A nanobody against a DUF1905 domain protein

A glutamate projects from a helix of the target, beside a tryptophan and one turn from a tyrosine and a lysine. This helix and the neighbouring strands form the site on a DUF1905 domain-containing protein from Actinomycetes. All structures and outcomes here are computed, and none is measured.

Target sequence: MTYELRLPADFGDYAWEVEAKGWFPADVTAPDGTTYRVTFYDPVRLRHDVEADLAAGRTVPIARLIVVERVTADHMARAVARLPESFFR

Starting nanobody: DVQLVESGGGVVQPGGSLRLSCVASGYTFSLDSIGWYRQAPGKEREKVAHILSDGLTLYADSAKGRFTISRDESKNTVYLQMNSLRPEDTAAYYCRALEDYYFRQYWGQGTLVTVSS

Here is the predicted structure of the unmutated complex.
Amino acid sequence: MTYELRLPADFGDYAWEVEAKGWFPADVTAPDGTTYRVTFYDPVRLRHDVEADLAAGRTVPIARLIVVERVTADHMARAVARLPESFFR
Amino acid sequence: DVQLVESGGGVVQPGGSLRLSCVASGYTFSLDSIGWYRQAPGKEREKVAHILSDGLTLYADSAKGRFTISRDESKNTVYLQMNSLRPEDTAAYYCRALEDYYFRQYWGQGTLVTVSS
Repeated sequence: MTYELRLPADFGDYAWEVEAKGWFPADVTAPDGTTYRVTFYDPVRLRHDVEADLAAGRTVPIARLIVVERVTADHMARAVARLPESFFR
Repeated sequence: DVQLVESGGGVVQPGGSLRLSCVASGYTFSLDSIGWYRQAPGKEREKVAHILSDGLTLYADSAKGRFTISRDESKNTVYLQMNSLRPEDTAAYYCRALEDYYFRQYWGQGTLVTVSS
């Protein structure tokens, strides 16, 4: 495996809020131990946040964006497992 | 560090109303959410109502239509308005804040709500 998703140990307590919100920042660990901060969005939350900020005259810089169908531990982990090496370059 | 102080619990008759308050202090970071869980004697803790940093509200099915969560940013206070109370709403009610960077959880001490005739 090239990259691993790292979730807080107590993620299960609030996973329901994360899925309902459709947004979660997380750590991804490379095989060499380097940790990267990524941002997960579902499409609905992403559109909402982008449209709200643009309507307010702001830009929305989103570093290392990963869009998933649902922001759940399983969808996030599968997305991380399929990341290309170039994603963090 | 974050401190959460609940108040507003008490004894009410079925059909009555209560408003719970949670005053948050001691933080310099953004919260992702703040809200309420409850635990009846001998039962698992369950979600009730939460308000997210962008104002989105989430309700458990058992609370929807009867409870309303709101926030007063000027007082760092979150309210739970509980209407049409039923005996099954009897529980200790806990405020919980969720920090938005590492998603650390912070819990209050709880306030008791008893709904009985």

Numbering runs sequentially along each chain, without an antibody scheme. Every edit is to the nanobody, and each mutant is built on and compared with the current lead, initially the starting design.

Leu52Met/Gln105Leu is predicted to impair binding. In CDR2, Leu52 lies against target Lys21, while Gln105 in CDR3 hydrogen-bonds to target Asp10 and Asp13. Leucine cannot make those bonds, a possible cost, but the mutant has no reliable pose to inspect.

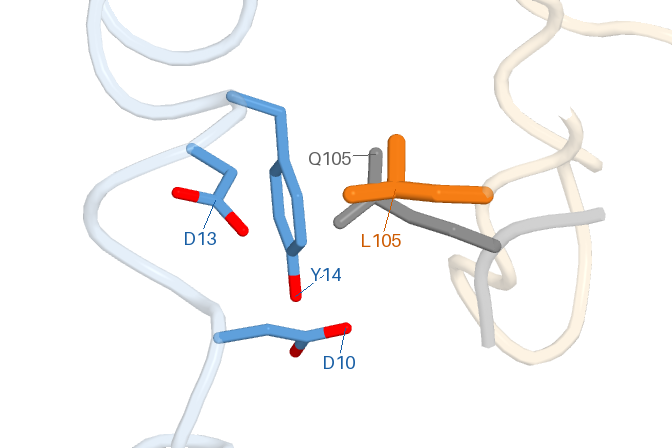
Gln105Leu near target Asp10, Asp13 and Tyr14, with the old side chain gray, the new one orange and target residues blue. These views use one predicted model apiece and draw its polar contacts as dashes; the discussion ignores those that don't recur across predictions.

Tyr101Arg, in CDR3, is predicted to diminish binding. The tyrosine's backbone hydrogen-bonds to target Arg37, and the mutant cannot be placed with confidence. Repulsion between the two arginines is a plausible cause.

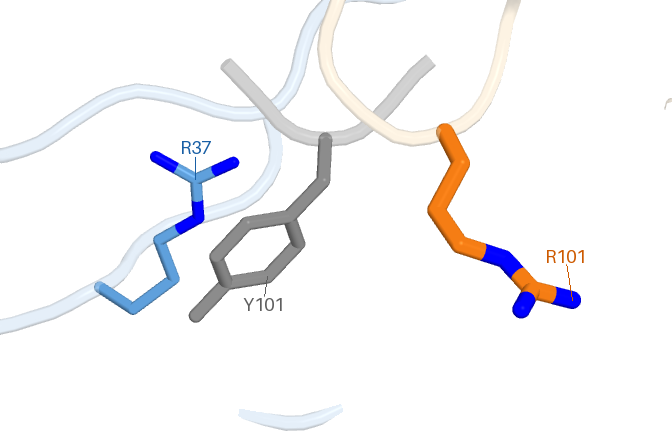
Tyr101Arg beside target Arg37.

His50Gly, in CDR2, is predicted to improve binding and becomes the current lead. Histidine rests on target Trp16 and Glu17, whereas glycine only grazes Trp16. Leu52 now reaches target Glu17 and Ala20, and Asp100 replaces Asp32 as the partner of target Lys21, though Ser33 and Tyr101 lose hydrogen bonds. Removing the ring may let the helix settle more comfortably.

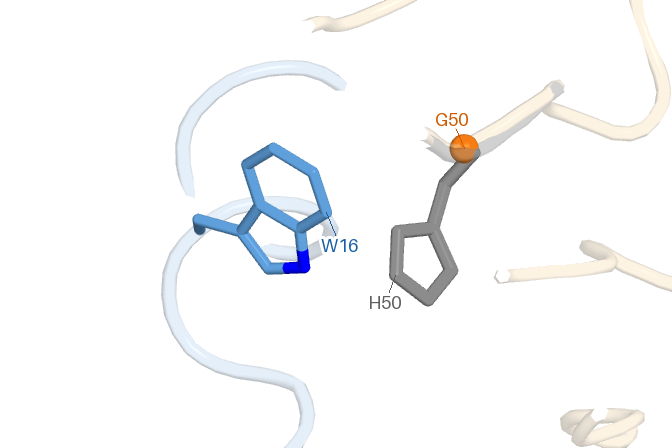
His50Gly near target Trp16, with the old binder laid onto the new pose.

Leu52Met/Phe103Tyr is inferior by the score. Methionine gives up leucine's contact with target Ala20. In CDR3, tyrosine hydrogen-bonds to target Lys21 but loses phenylalanine's contacts with target Val18 and Trp23. Reduced nonpolar contact may be the cost, though neither edit is isolated.

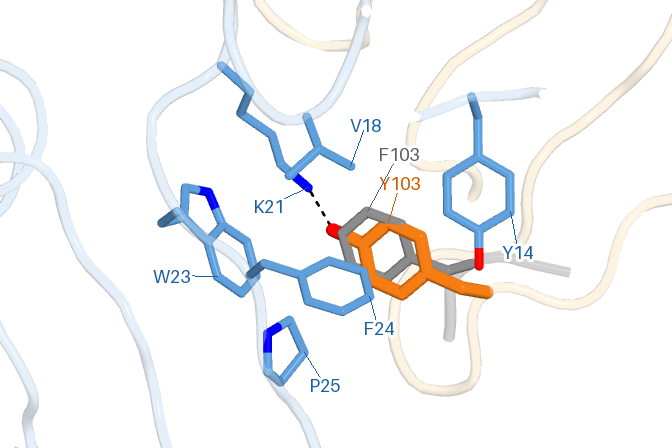
Phe103Tyr among target Tyr14, Val18, Lys21, Trp23, Phe24 and Pro25.

Leu52Met/Asp100Ile is predicted to boost binding, and both edits carry forward. Met52 keeps only target Glu17 of leucine's partners. In CDR3, position 100 trades a salt bridge to target Lys21 for packing against Val18, Lys21, Trp23 and Phe24, taking over some ground from the nanobody's Phe103. In CDR1, Asp32 regains Lys21 and Ser33 regains Glu17. Covering the hydrophobic patch while keeping the lysine paired probably helps, but the edits share the credit.

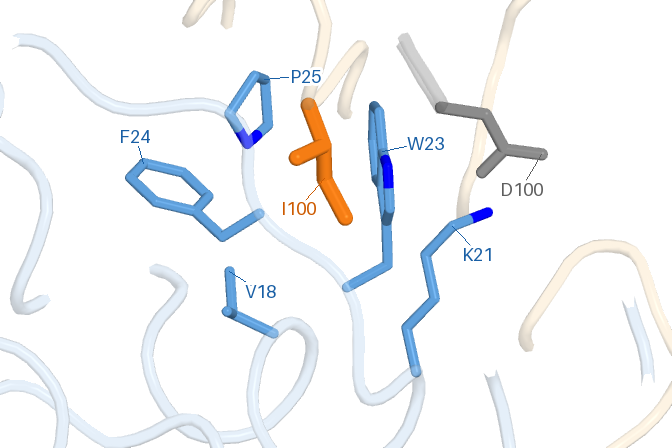
Asp100Ile among target Val18, Lys21, Trp23, Phe24 and Pro25, with the old binder laid onto the new pose.

Leu98Asn, in CDR3, is predicted to be very damaging. Leucine packs against target Tyr14 and Glu17; asparagine keeps Tyr14 and hydrogen-bonds to Glu17. Meanwhile Ile100 leaves target Val18, and Gln105 loses its bonds to both target aspartates. The leucine seems to brace the loop in a way the polar amide cannot.

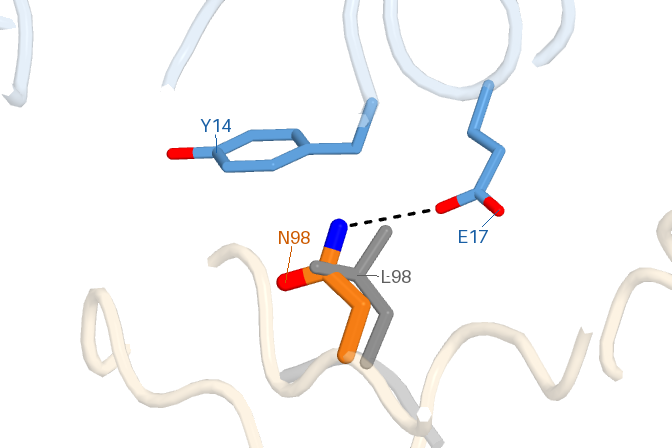
Leu98Asn beside target Tyr14 and Glu17.

Leu56Phe/Leu98Tyr is predicted to impair binding severely, and no dependable pose emerges. Leu56 in CDR2 only brushes target Ala20, while Leu98 sits against target Tyr14 and Glu17. A ring may be too bulky at 98, but the phenylalanine could also contribute.

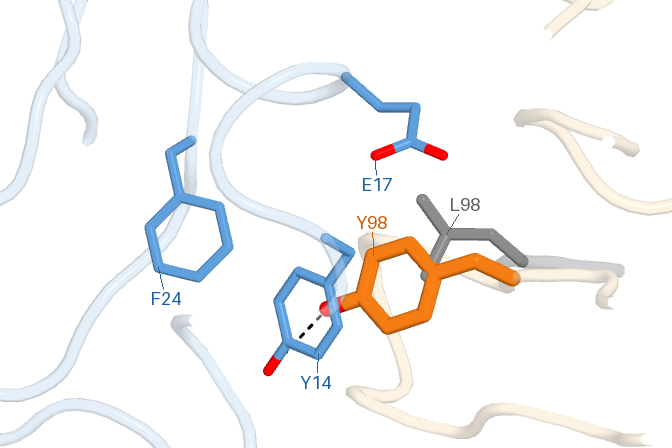
Leu98Tyr near target Tyr14, Glu17 and Phe24.

Ile100Arg/Phe103Trp is far inferior by the score. Arginine retains only target Trp23 from isoleucine's patch and brings a positive charge near target Lys21. Tryptophan keeps target Phe24 and Pro25, exchanging Pro8 for Tyr14. Uncovering the patch is a likely cost, although the edits are not separated.

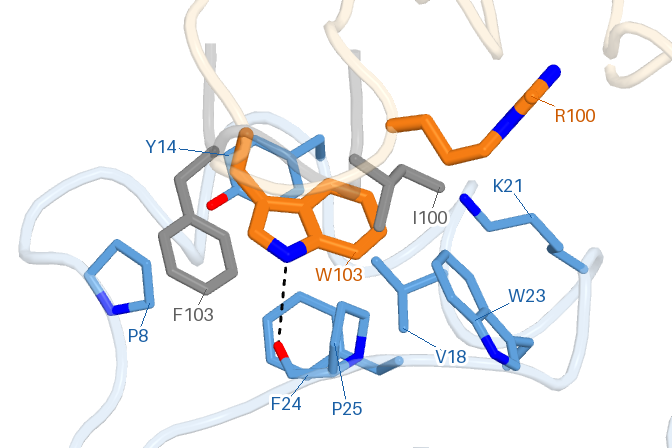
Ile100Arg and Phe103Trp among target Pro8, Tyr14, Val18, Lys21, Trp23, Phe24 and Pro25.

With Leu58Asn/Ile100Val, binding is predicted to diminish sharply. Leu58 in CDR2 spans target Trp16, Glu17 and Ala20, but asparagine reaches only Trp16. Valine loses target Val18 and Lys21, keeps Trp23 and Phe24, and adds Pro25. Both replacements withdraw from the helix, and either could be responsible.

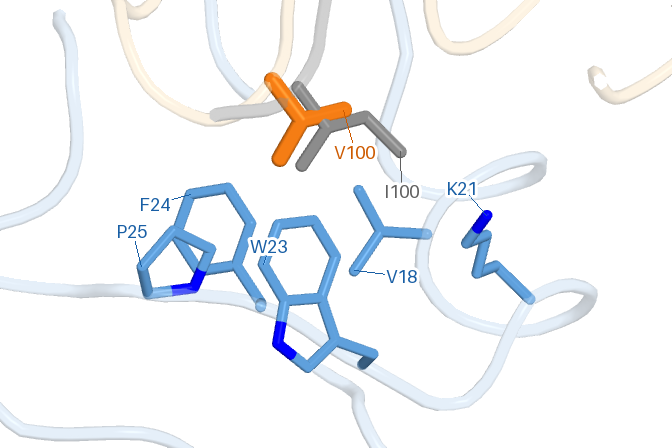
Ile100Val among target Val18, Lys21, Trp23, Phe24 and Pro25.

Leu58Tyr is predicted to be highly damaging. The ring touches the same target residues as leucine: Trp16, Glu17 and Ala20. Elsewhere, Ser33 loses target Glu17 and framework Tyr37 loses its bond to the target's Asp13 backbone, while other contacts appear. The larger side chain may shift the helix, but the contacts do not clearly explain so large a drop.

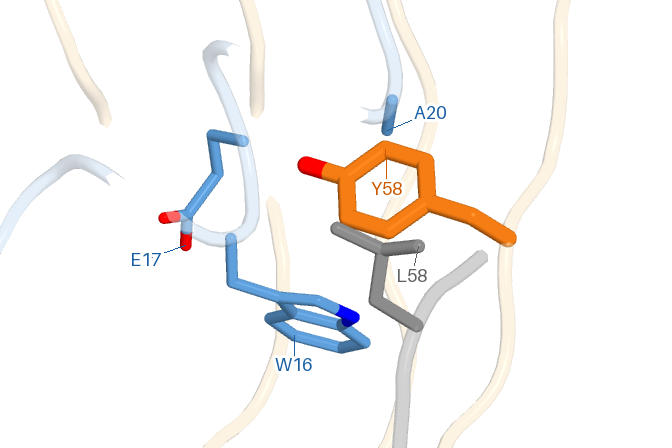
Leu58Tyr beside target Trp16, Glu17 and Ala20.

Ser33Arg/Leu98Asn is predicted to impair binding greatly. Both original residues touch target Glu17, the serine through a hydrogen bond, and the mutant's placement is uncertain. Since Leu98Asn does poorly alone, the arginine's effect is unclear, beyond offering no rescue.

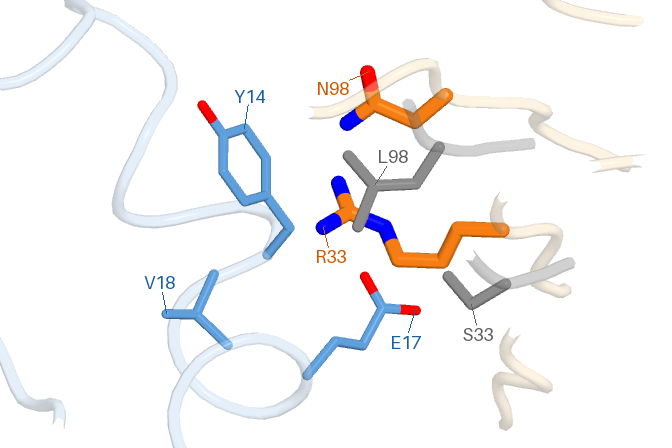
Ser33Arg and Leu98Asn near target Tyr14, Glu17 and Val18.

By the score, Asp32Glu/Leu58Gln is much inferior. Glutamate preserves the salt bridge to target Lys21 but no longer packs against it. Glutamine, like asparagine, keeps target Trp16 and loses Glu17 and Ala20, and Ile100 slips off target Val18 and Trp23. A polar side chain seems ill suited to 58, though both amides come with a second edit.

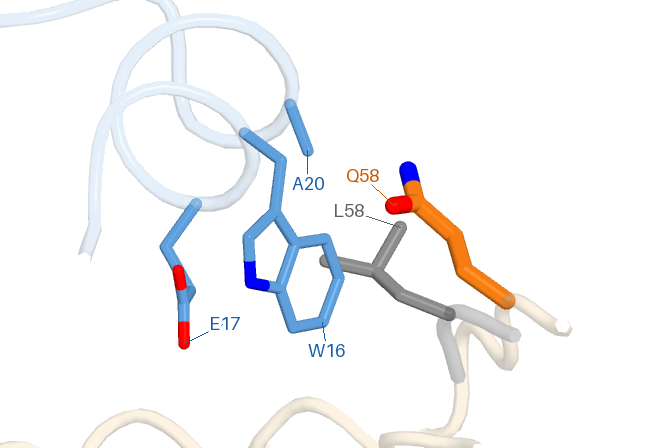
Leu58Gln beside target Trp16, Glu17 and Ala20.

Gly50Lys is predicted to diminish binding greatly. Lysine fills the space left by glycine, packing against target Trp16 and Glu17 and forming a salt bridge with the latter. However, Tyr37 loses its hydrogen bond to that glutamate. With histidine also ranking below glycine, room appears more valuable here than added contacts.

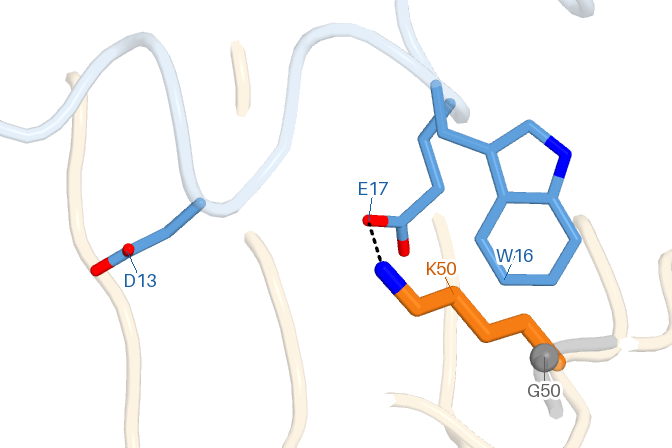
Gly50Lys near target Asp13, Trp16 and Glu17.

Tyr101Glu/Phe103Tyr is predicted to be advantageous and becomes the current lead. Glu101 keeps the contact with target Trp23 and restores the backbone hydrogen bond to target Arg37, whose charge may favor an acidic neighbour. Tyr103 retains target Pro8, Phe24 and Pro25 and adds a hydrogen bond to the Pro25 backbone. Neither edit is isolated, and the earlier result with Tyr103 suggests that its surroundings matter.

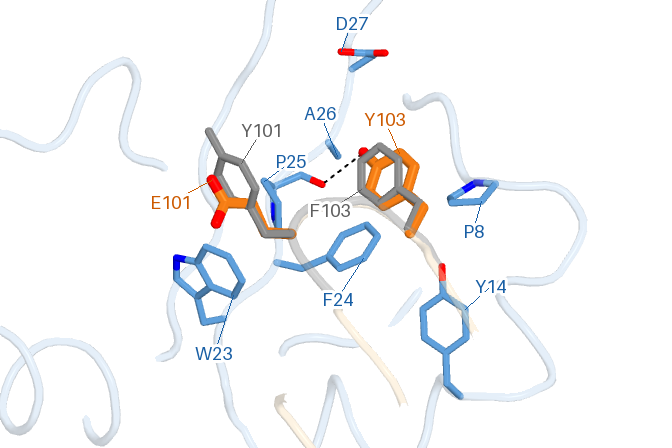
Tyr101Glu and Phe103Tyr near target Pro8, Tyr14, Trp23, Phe24, Pro25, Ala26 and Asp27.

Ser33Arg/Leu98Val is predicted to be severely damaging. Serine's bond to target Glu17 and leucine's packing on target Tyr14 and Glu17 give way to an unresolved pose. Arginine may be too long for its slot, or valine too short.

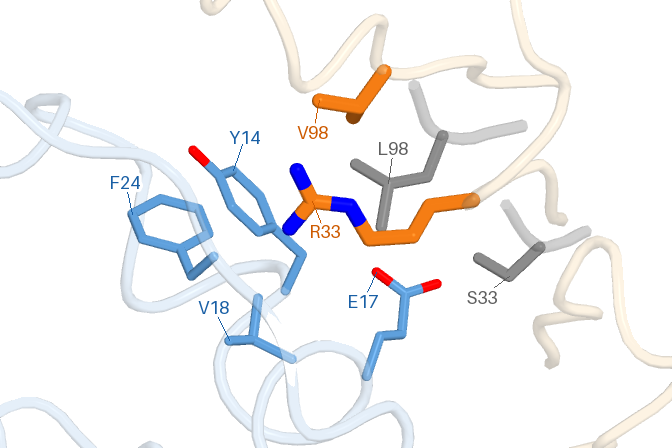
Ser33Arg and Leu98Val near target Tyr14, Glu17, Val18 and Phe24.

For Asp32Lys/Tyr59Ile, the prediction is strongly impaired binding. Reversing the charge at 32 removes the salt bridge to target Lys21 and leaves no stable contact, while Ser33 and Leu98 draw away from target Glu17. Position 59 in CDR2 merely skims target Trp16 either way, so the reversal is the likelier cause.

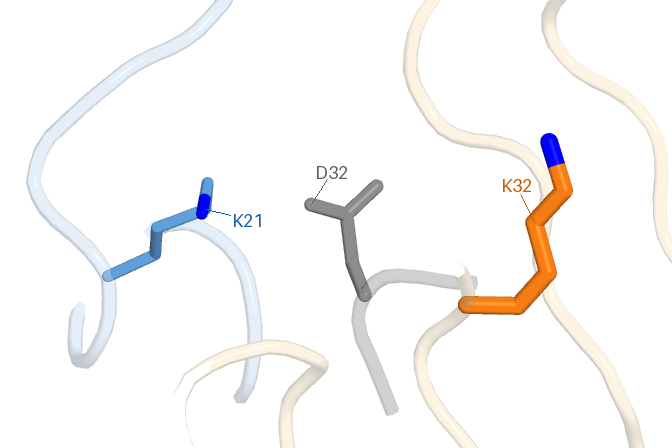
Asp32Lys near target Lys21.

Ile100Phe is predicted to diminish binding steeply. Phenylalanine keeps target Val18, Lys21, Trp23 and Phe24 and adds Glu17. Yet Ser33, Glu101 and Gln105 lose packing against target Glu17, Trp23 and Asp13, respectively. The ring may be too large, displacing its neighbours.

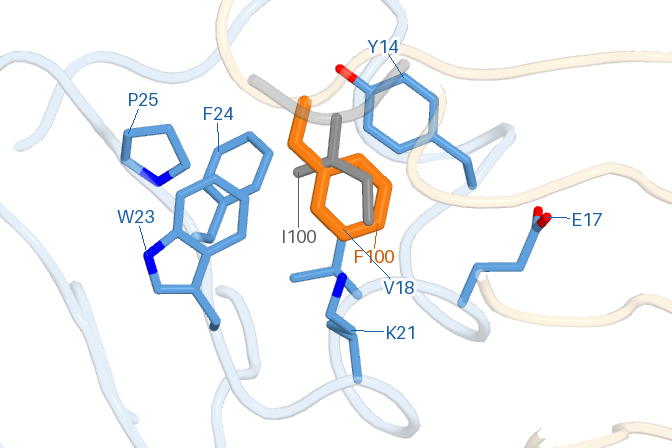
Ile100Phe among target Tyr14, Glu17, Val18, Lys21, Trp23, Phe24 and Pro25.

The best design overall carries His50Gly/Leu52Met/Asp100Ile/Tyr101Glu/Phe103Tyr. It is far superior to the start by the score, and its modelled interface is confident.

Final nanobody: DVQLVESGGGVVQPGGSLRLSCVASGYTFSLDSIGWYRQAPGKEREKVAGIMSDGLTLYADSAKGRFTISRDESKNTVYLQMNSLRPEDTAAYYCRALEIEYYRQYWGQGTLVTVSS

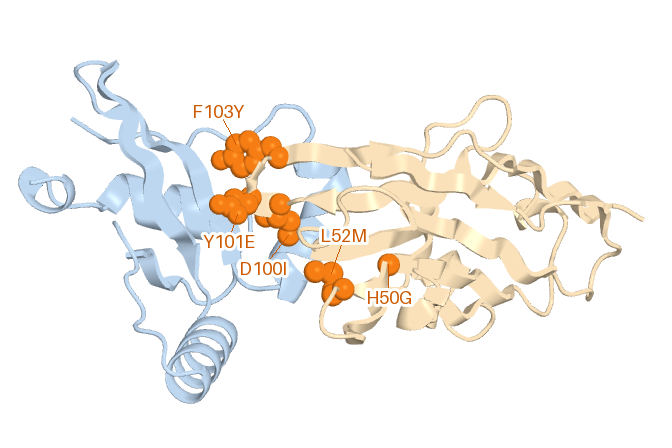
The whole final complex, with the target pale blue, the binder pale orange and side chains that differ from the start as orange spheres.

The predictions favor a binder that surrounds target Glu17 with hydrogen bonds from Ser33 and Tyr37 and a salt bridge from Arg96, while glycine at 50 leaves room. They favor medium-sized aliphatic side chains against the helix: Leu58 on target Trp16 and Ala20, Leu98 on target Tyr14, and Ile100 on the target's Val18, Trp23 and Phe24 patch. Around these, Asp32 pairs with target Lys21, Glu101 lies near target Arg37, Tyr103 bonds to the target's Pro25 backbone, and Gln105 meets target Asp10 and Asp13. Met52 accompanies these without proven benefit of its own.

The predictions disfavor bulk at 50, aromatic or polar replacements for the three aliphatic residues, and positive charge facing target Lys21 or Arg37. On this surface, an extra contact is not expected to pay if it unsettles those around it.